Side-chain changes in a minibinder against phosphoheptose isomerase

This site on Mycobacterium tuberculosis phosphoheptose isomerase posed a mixed chemical problem. A binder had to cover small hydrophobic side chains and a phenylalanine while accommodating the charged groups and exposed backbone around them. All structures and effects here were computed rather than measured, with each outcome resting on a model's assessment of the predicted interface.

Target sequence: MCTARTAEEIFVETIAVKTRILNDRVLLEAARAIGDRLIAGYRAGARVFMCGNGGSAADAQHFAAELTGHLIFDRPPLGAEALHANSSHLTAVANDYDYDTVFARALEGSARPGDTLFAISTSGNSMSVLRAAKTARELGVTVVAMTGESGGQLAEFADFLINVPSRDTGRIQESHIVFIHAISEHVEHALFAPRQ

Starting binder, 72 residues: GMTEAELREEYRRLHIELMERQVNAFAAAVEEGTPEAKAEYARVKAEIVPPSLRRIRALLREAWRLQDEREQ

Predicted starting complex, target first:
Amino acid sequence: MCTARTAEEIFVETIAVKTRILNDRVLLEAARAIGDRLIAGYRAGARVFMCGNGGSAADAQHFAAELTGHLIFDRPPLGAEALHANSSHLTAVANDYDYDTVFARALEGSARPGDTLFAISTSGNSMSVLRAAKTARELGVTVVAMTGESGGQLAEFADFLINVPSRDTGRIQESHIVFIHAISEHVEHALFAPRQ
Amino acid sequence: GMTEAELREEYRRLHIELMERQVNAFAAAVEEGTPEAKAEYARVKAEIVPPSLRRIRALLREAWRLQDEREQ
């Protein structure tokens, strides 16, 4: 039915998705493992990149800001970049080539082996995100896919997968941001918290 | 076949093991830096990760199929 859901219904749905994540536990352990991977990368001088479209672009730049800025501690910036953020690049590449290549081209210009790409697509089938993930693999960049429950085609290129157990874009994005915060807190704490 | 619960437990176990293996192999490659550690990380990424994720996703798809049948 194409009837608008109430705010109450939406809150019930988001709670149900998050409860499934808590009870299944596998995605909680994925967040920790991804954080550990980022920590090892940062200690070795690596950087983190992220890409997505629409709400997932907002998630990408939010995540980058958590790392370059800070969450908990007054600390040095961590290297991170949302691949949509240079709007001149975005418009020029979309106009002169095609939109499907905008993130892949940005990644190719900046990334090195050992870096990490967060490829964020609720369907897992966004072509611009898929192209970035394929390019990441060719460059020796680790791919973390953040998707809905199916993983889509994007899961085929992932090293790590956060596939939120929902088919609803809104519910998926709500959980993606929780994982972004959890990973950011883990990384910041491990690298910068006072000893003991 | 396997029950929904058995599929989810196997999916959980395999996924967690795969993630830990990746983190450990990468950490060794960057911290120790020996040719052996680098080669092992390259092998894990190229040869272990893709088939393991395919198996993990297949288990999850079947568990979802059984869940859908139960809820109908």

Binder helix 1 ran along the target from Asp24 to Ala44 and covered Phe160. Helix 2 faced a more polar surface, including target Arg137, Glu149, Glu156 and Asp159. Every mutation was in the binder, and each round was compared with the current lead, initially the starting design.

Round 1, p.Ala5Asp + p.His15Tyr + p.Gln22His + p.Ala27Val, left predicted affinity about the same. On helix 1, Tyr15 gained a hydrogen bond to the backbone of target Leu161, while position 22 lost one to that of target Asp159, possibly an even trade. The other two positions made little or no contact. The starting design stayed.

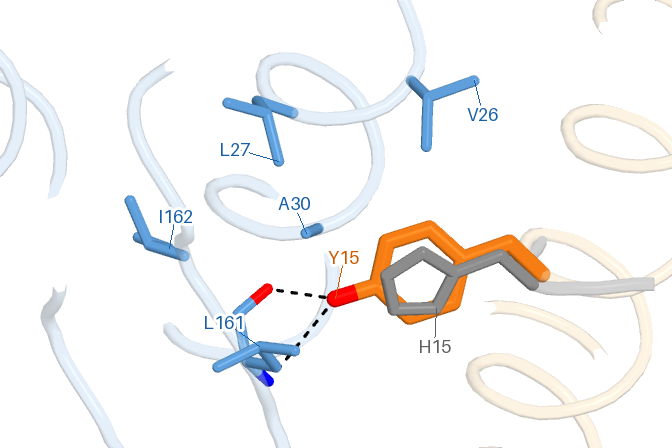
The p.His15Tyr site near target Val26, Ala30 and Leu161, with the old side chain gray, the new one orange and target residues blue. Here and below, any dashes link polar atoms that lie close in one sampled model; only those that persist from model to model count as bonds in the text.

In round 2, p.Arg12Glu + p.Leu60Gln greatly increased predicted affinity. Binder position 12 exchanged a salt bridge with target Asp24 for a salt bridge and backbone hydrogen bond with Arg25. On helix 2, Gln60 hydrogen-bonded to target Asn163, which leucine had only grazed. An amide plausibly suited that polar neighbor, although neither mutation was tested alone. Both entered the current lead.

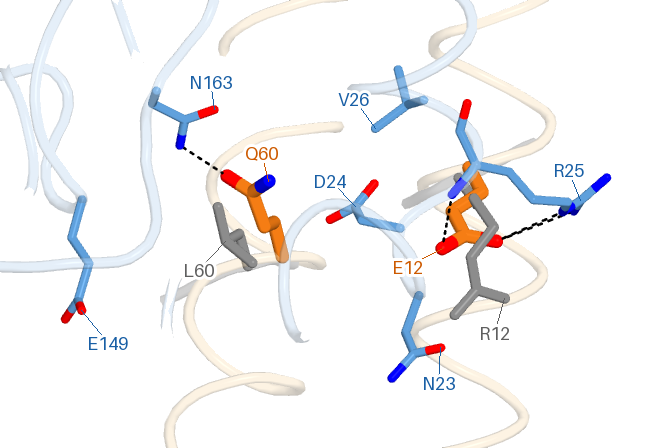
The p.Arg12Glu + p.Leu60Gln sites with target Asp24, Arg25, Glu149 and Asn163.

Round 3, p.Pro51Ala + p.Trp64Arg, was predicted to destabilize the complex. Binder Trp64 had rested against target Glu149 and Pro165, whereas arginine found no lasting partner. Position 51 had none before or after, so loss of the broad aromatic surface seemed the likelier cause. Neither mutation was kept.

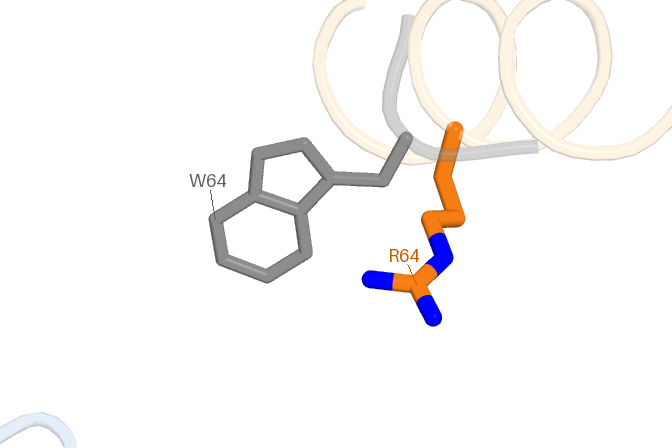
The p.Trp64Arg site, with the old binder overlaid on the new pose.

With p.Arg8Gln + p.Val49Tyr in round 4, predicted affinity decreased sharply. Binder position 8 lost only marginal contact. On helix 2, Val49 had touched target Asp159, while tyrosine reached Arg137 and hydrogen-bonded to the target backbone from Ala155 to Ala158. Those gains did not explain the result, though lost helix 1 contacts with target Val26 and Phe160 suggested that the bulky ring shifted the binder. The pair was dropped.

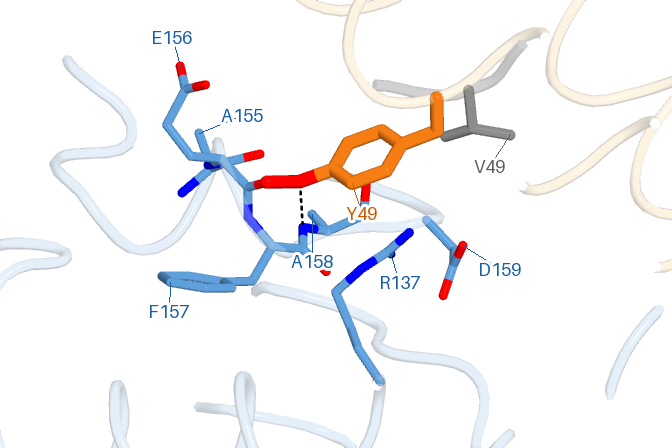
The p.Val49Tyr site with target Arg137 and Ala155 through Asp159.

Round 5, p.Val49Lys + p.Arg54His, decreased predicted affinity. Binder Lys49 placed a positive charge near target Arg137, and His54 made a hydrogen bond to target Glu156 in place of a salt bridge. Binder Tyr41 and Lys45 also lost hydrogen bonds to target Thr142 and Arg137, respectively. Repulsion may have loosened this part of helix 2, and the current lead stood.

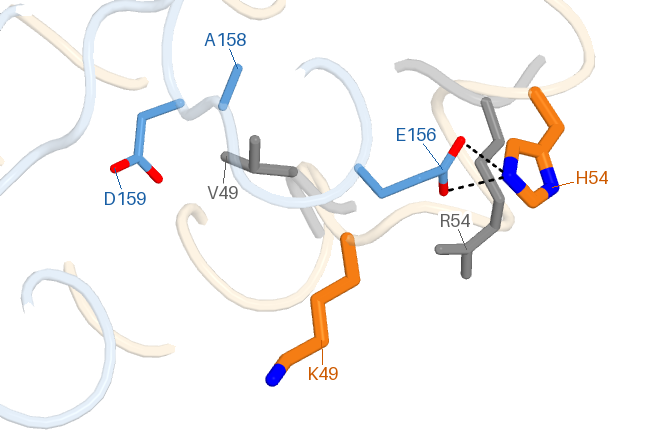
The p.Val49Lys + p.Arg54His sites with target Glu156, Ala158 and Asp159.

In round 6, p.Glu12Met + p.Met19Phe + p.Lys45Tyr + p.Trp64Thr was predicted to destabilize the complex. Binder Phe19 added contact with target Val26, but positions 12 and 45 gave up salt bridges to target Arg25 and Asp159. The small Thr64 no longer reached target Glu149 or Pro165. Any of these losses could have mattered, and the set was discarded.

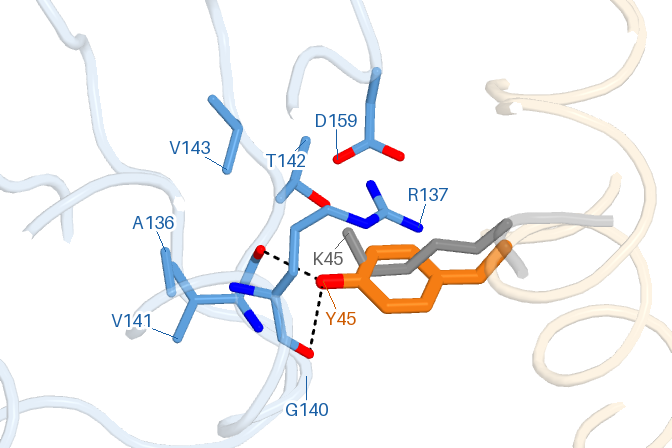
The p.Lys45Tyr site with target Arg137, Gly140, Val141 and Asp159.

Round 7, p.Ile16Arg + p.Gln67Trp, was predicted to stabilize the complex. Binder Ile16 had lain against target Arg25, Val26 and Glu29, and arginine instead paired with the charge of Glu29. Near the end of helix 2, Trp67 covered target Arg20 and Asn23, where glutamine had only brushed Arg20. Charge pairing, added packing or both may have helped, and both mutations were carried forward.

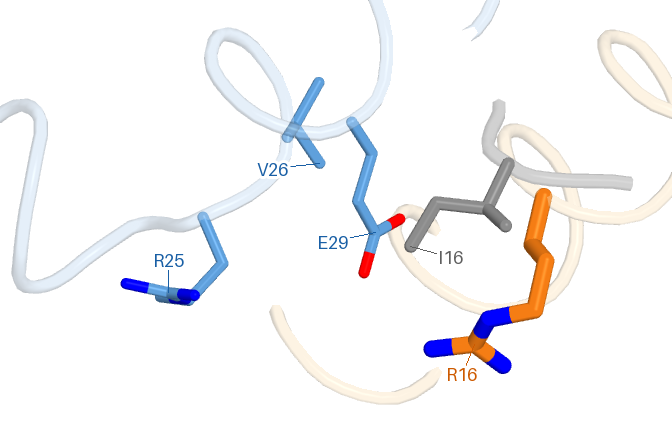
The p.Ile16Arg site with target Arg25, Val26 and Glu29.

After p.Glu12Arg + p.Ala46Asn in round 8, predicted affinity was essentially unchanged. Binder Glu12, by then without its salt bridge, had sat near target Asp24, while arginine sat near target Arg25. One like-charge pairing apparently replaced another. Position 46 remained at the fringe of target Arg137. The current lead was retained.

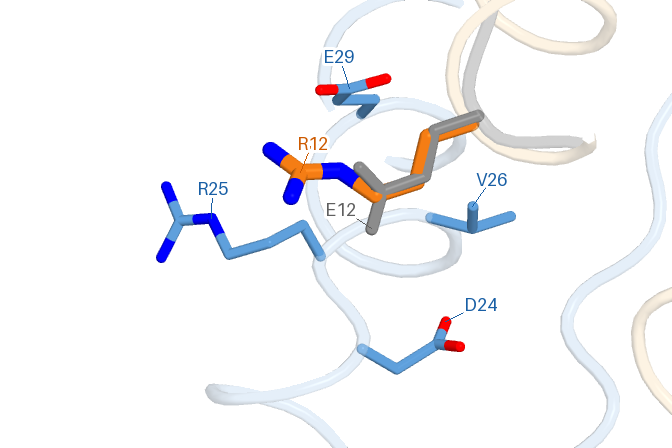
The p.Glu12Arg site with target Asp24, Arg25, Val26 and Glu29.

Round 9, p.Val49Ile + p.Trp64Glu, brought a large decrease in predicted affinity. The binder could not be placed reliably, so new contacts were unknown. In the current lead, Trp64 had contacted target Arg20, Asp24, Glu149, Asn163 and Pro165. A carboxylate might have been repelled by the acids there, though the extra bulk of binder Ile49 could also have contributed. Both were rejected.

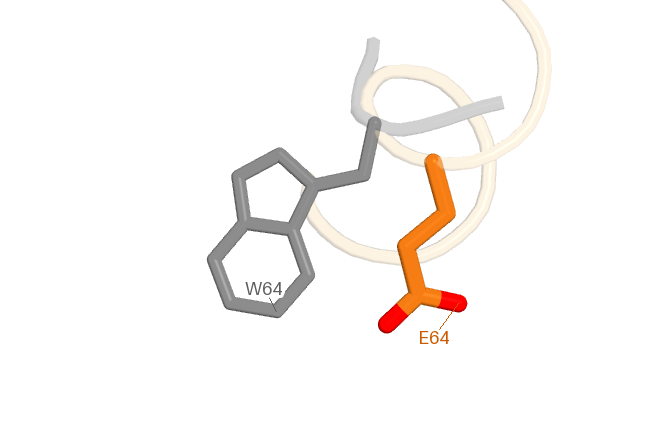
The p.Trp64Glu site, with the old binder overlaid on the new pose.

In round 10, p.His15Met + p.Gln22Arg + p.Phe26Tyr + p.Val30Ala was predicted to destabilize the complex severely. The modelled arrangement was too uncertain to show why. The original residues had spanned helix 1's footprint, with His15 at target Val26, Gln22 at target Asp159, Phe26 at target Ala40 and Gly41, and Val30 at target Ala44. No single mutation could be blamed, and none was kept.

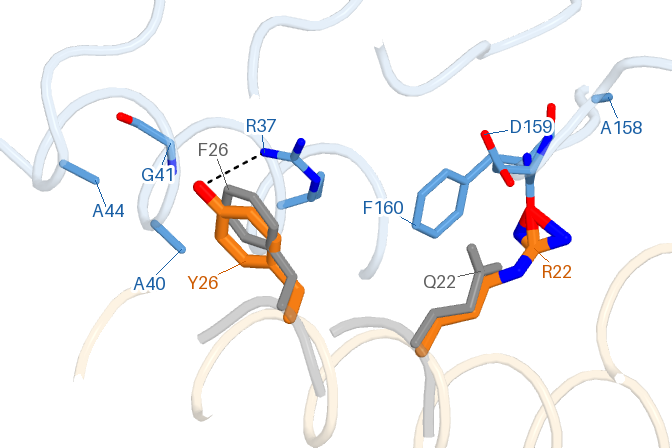
The p.Gln22Arg + p.Phe26Tyr sites with target Arg37, Ala40, Gly41, Asp159 and Phe160.

Round 11, p.Glu12Arg + p.Ala46Asn + p.Arg61Gln + p.Trp67Gln, slightly increased predicted affinity. Binder Arg12 hydrogen-bonded to the target backbone at Asn23 and Asp24, and binder Arg8 gained a salt bridge to Asp24, while Asn46 stayed peripheral. Gln61 hydrogen-bonded to the backbone of target Glu149, where arginine had lacked a steady partner, and Gln67 to target Arg20. Since the first two mutations had been neutral in round 8, one or both glutamines probably tipped the balance. All four entered the current lead.

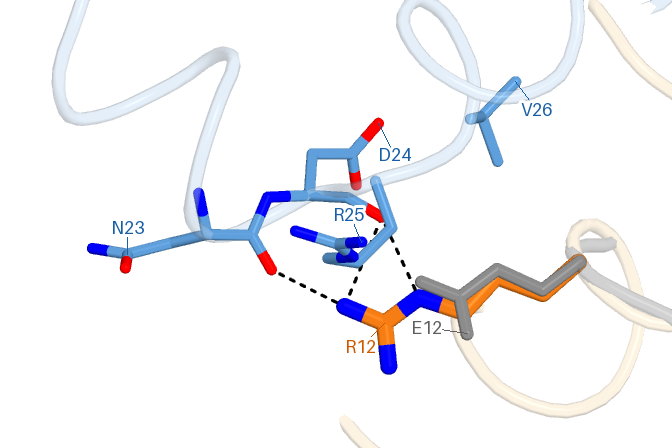
The p.Glu12Arg site with target Asn23 through Val26.

Round 12, p.Arg12Lys + p.Asp68Gln, made no appreciable difference to predicted affinity. Binder Lys12 gained a salt bridge to target Asp24 but lost the hydrogen bond to Asn23. Neutralizing binder position 68 removed both an attraction to target Arg20 and a likely repulsion from Glu149. These effects may have cancelled, and the pair was set aside.

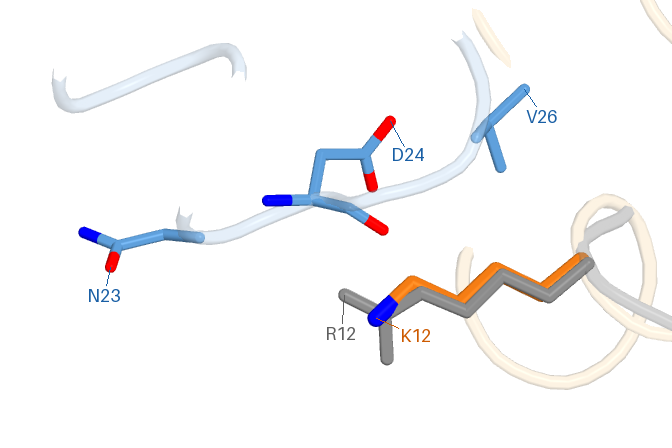
The p.Arg12Lys site with target Asn23, Asp24 and Val26.

With p.Phe26Trp + p.Arg54Tyr in round 13, predicted affinity decreased steeply. Binder Phe26 had fitted against target Arg37, Ala40, Gly41 and Gly114, but tryptophan retained only Arg37, suggesting that it was too large to settle there. Binder Tyr54 lost the salt bridge to target Glu156, and binder Arg8 and Arg12 lost their polar contacts around target Asp24. The current lead remained.

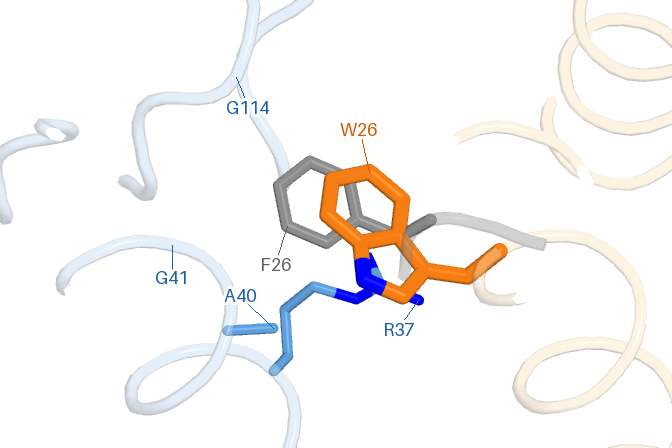
The p.Phe26Trp site with target Arg37, Ala40, Gly41 and Gly114.

Round 14, p.Asn46Gln + p.Arg54Lys, left the predicted stability of the complex about level and was not adopted. Binder position 46 still only skimmed target Arg137, and Lys54 did not maintain the salt bridge to target Glu156. That bridge therefore appeared dispensable, making Trp26 the likelier problem in round 13.

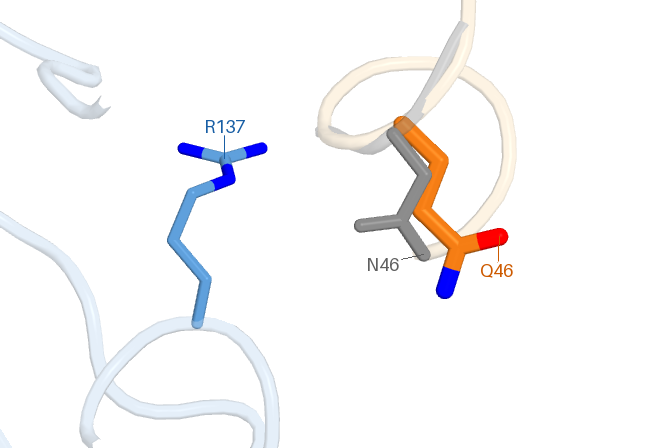
The p.Asn46Gln site with target Arg137.

The best design came from round 11 and had a confidently modelled interface, with far higher predicted affinity than the start. Positions 12 and 67 had reverted, leaving p.Ile16Arg + p.Ala46Asn + p.Leu60Gln + p.Arg61Gln.

Final sequence: GMTEAELREEYRRLHRELMERQVNAFAAAVEEGTPEAKAEYARVKNEIVPPSLRRIRALQQEAWRLQDEREQ

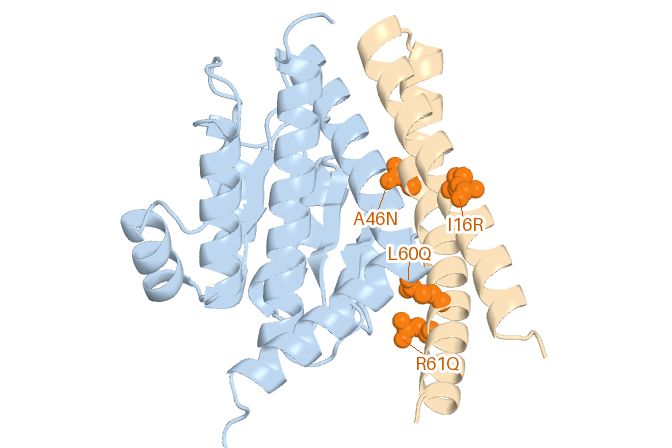
The whole final complex, with the target pale blue, the binder pale orange and side chains that differ from the start as orange spheres.

Because mutations came in groups, preferences at single positions remained inferences. The predictions favored a binder with phenylalanine at 26 against target Ala40 and Gly41, compact valine at 49 beside target Asp159, and tryptophan at 64 over target Glu149 and Pro165. Every lead also kept Met19, Gln22 and Val23 on target Phe160, and Lys45 paired with target Asp159. Around these, the predictions favored arginine at 16 for target Glu29 and glutamines at 60 and 61 for target Asn163 and the Glu149 backbone, while position 12 tolerated either charge. They argued against a larger ring at 26, added bulk or positive charge at 49, and small or charged replacements at 64.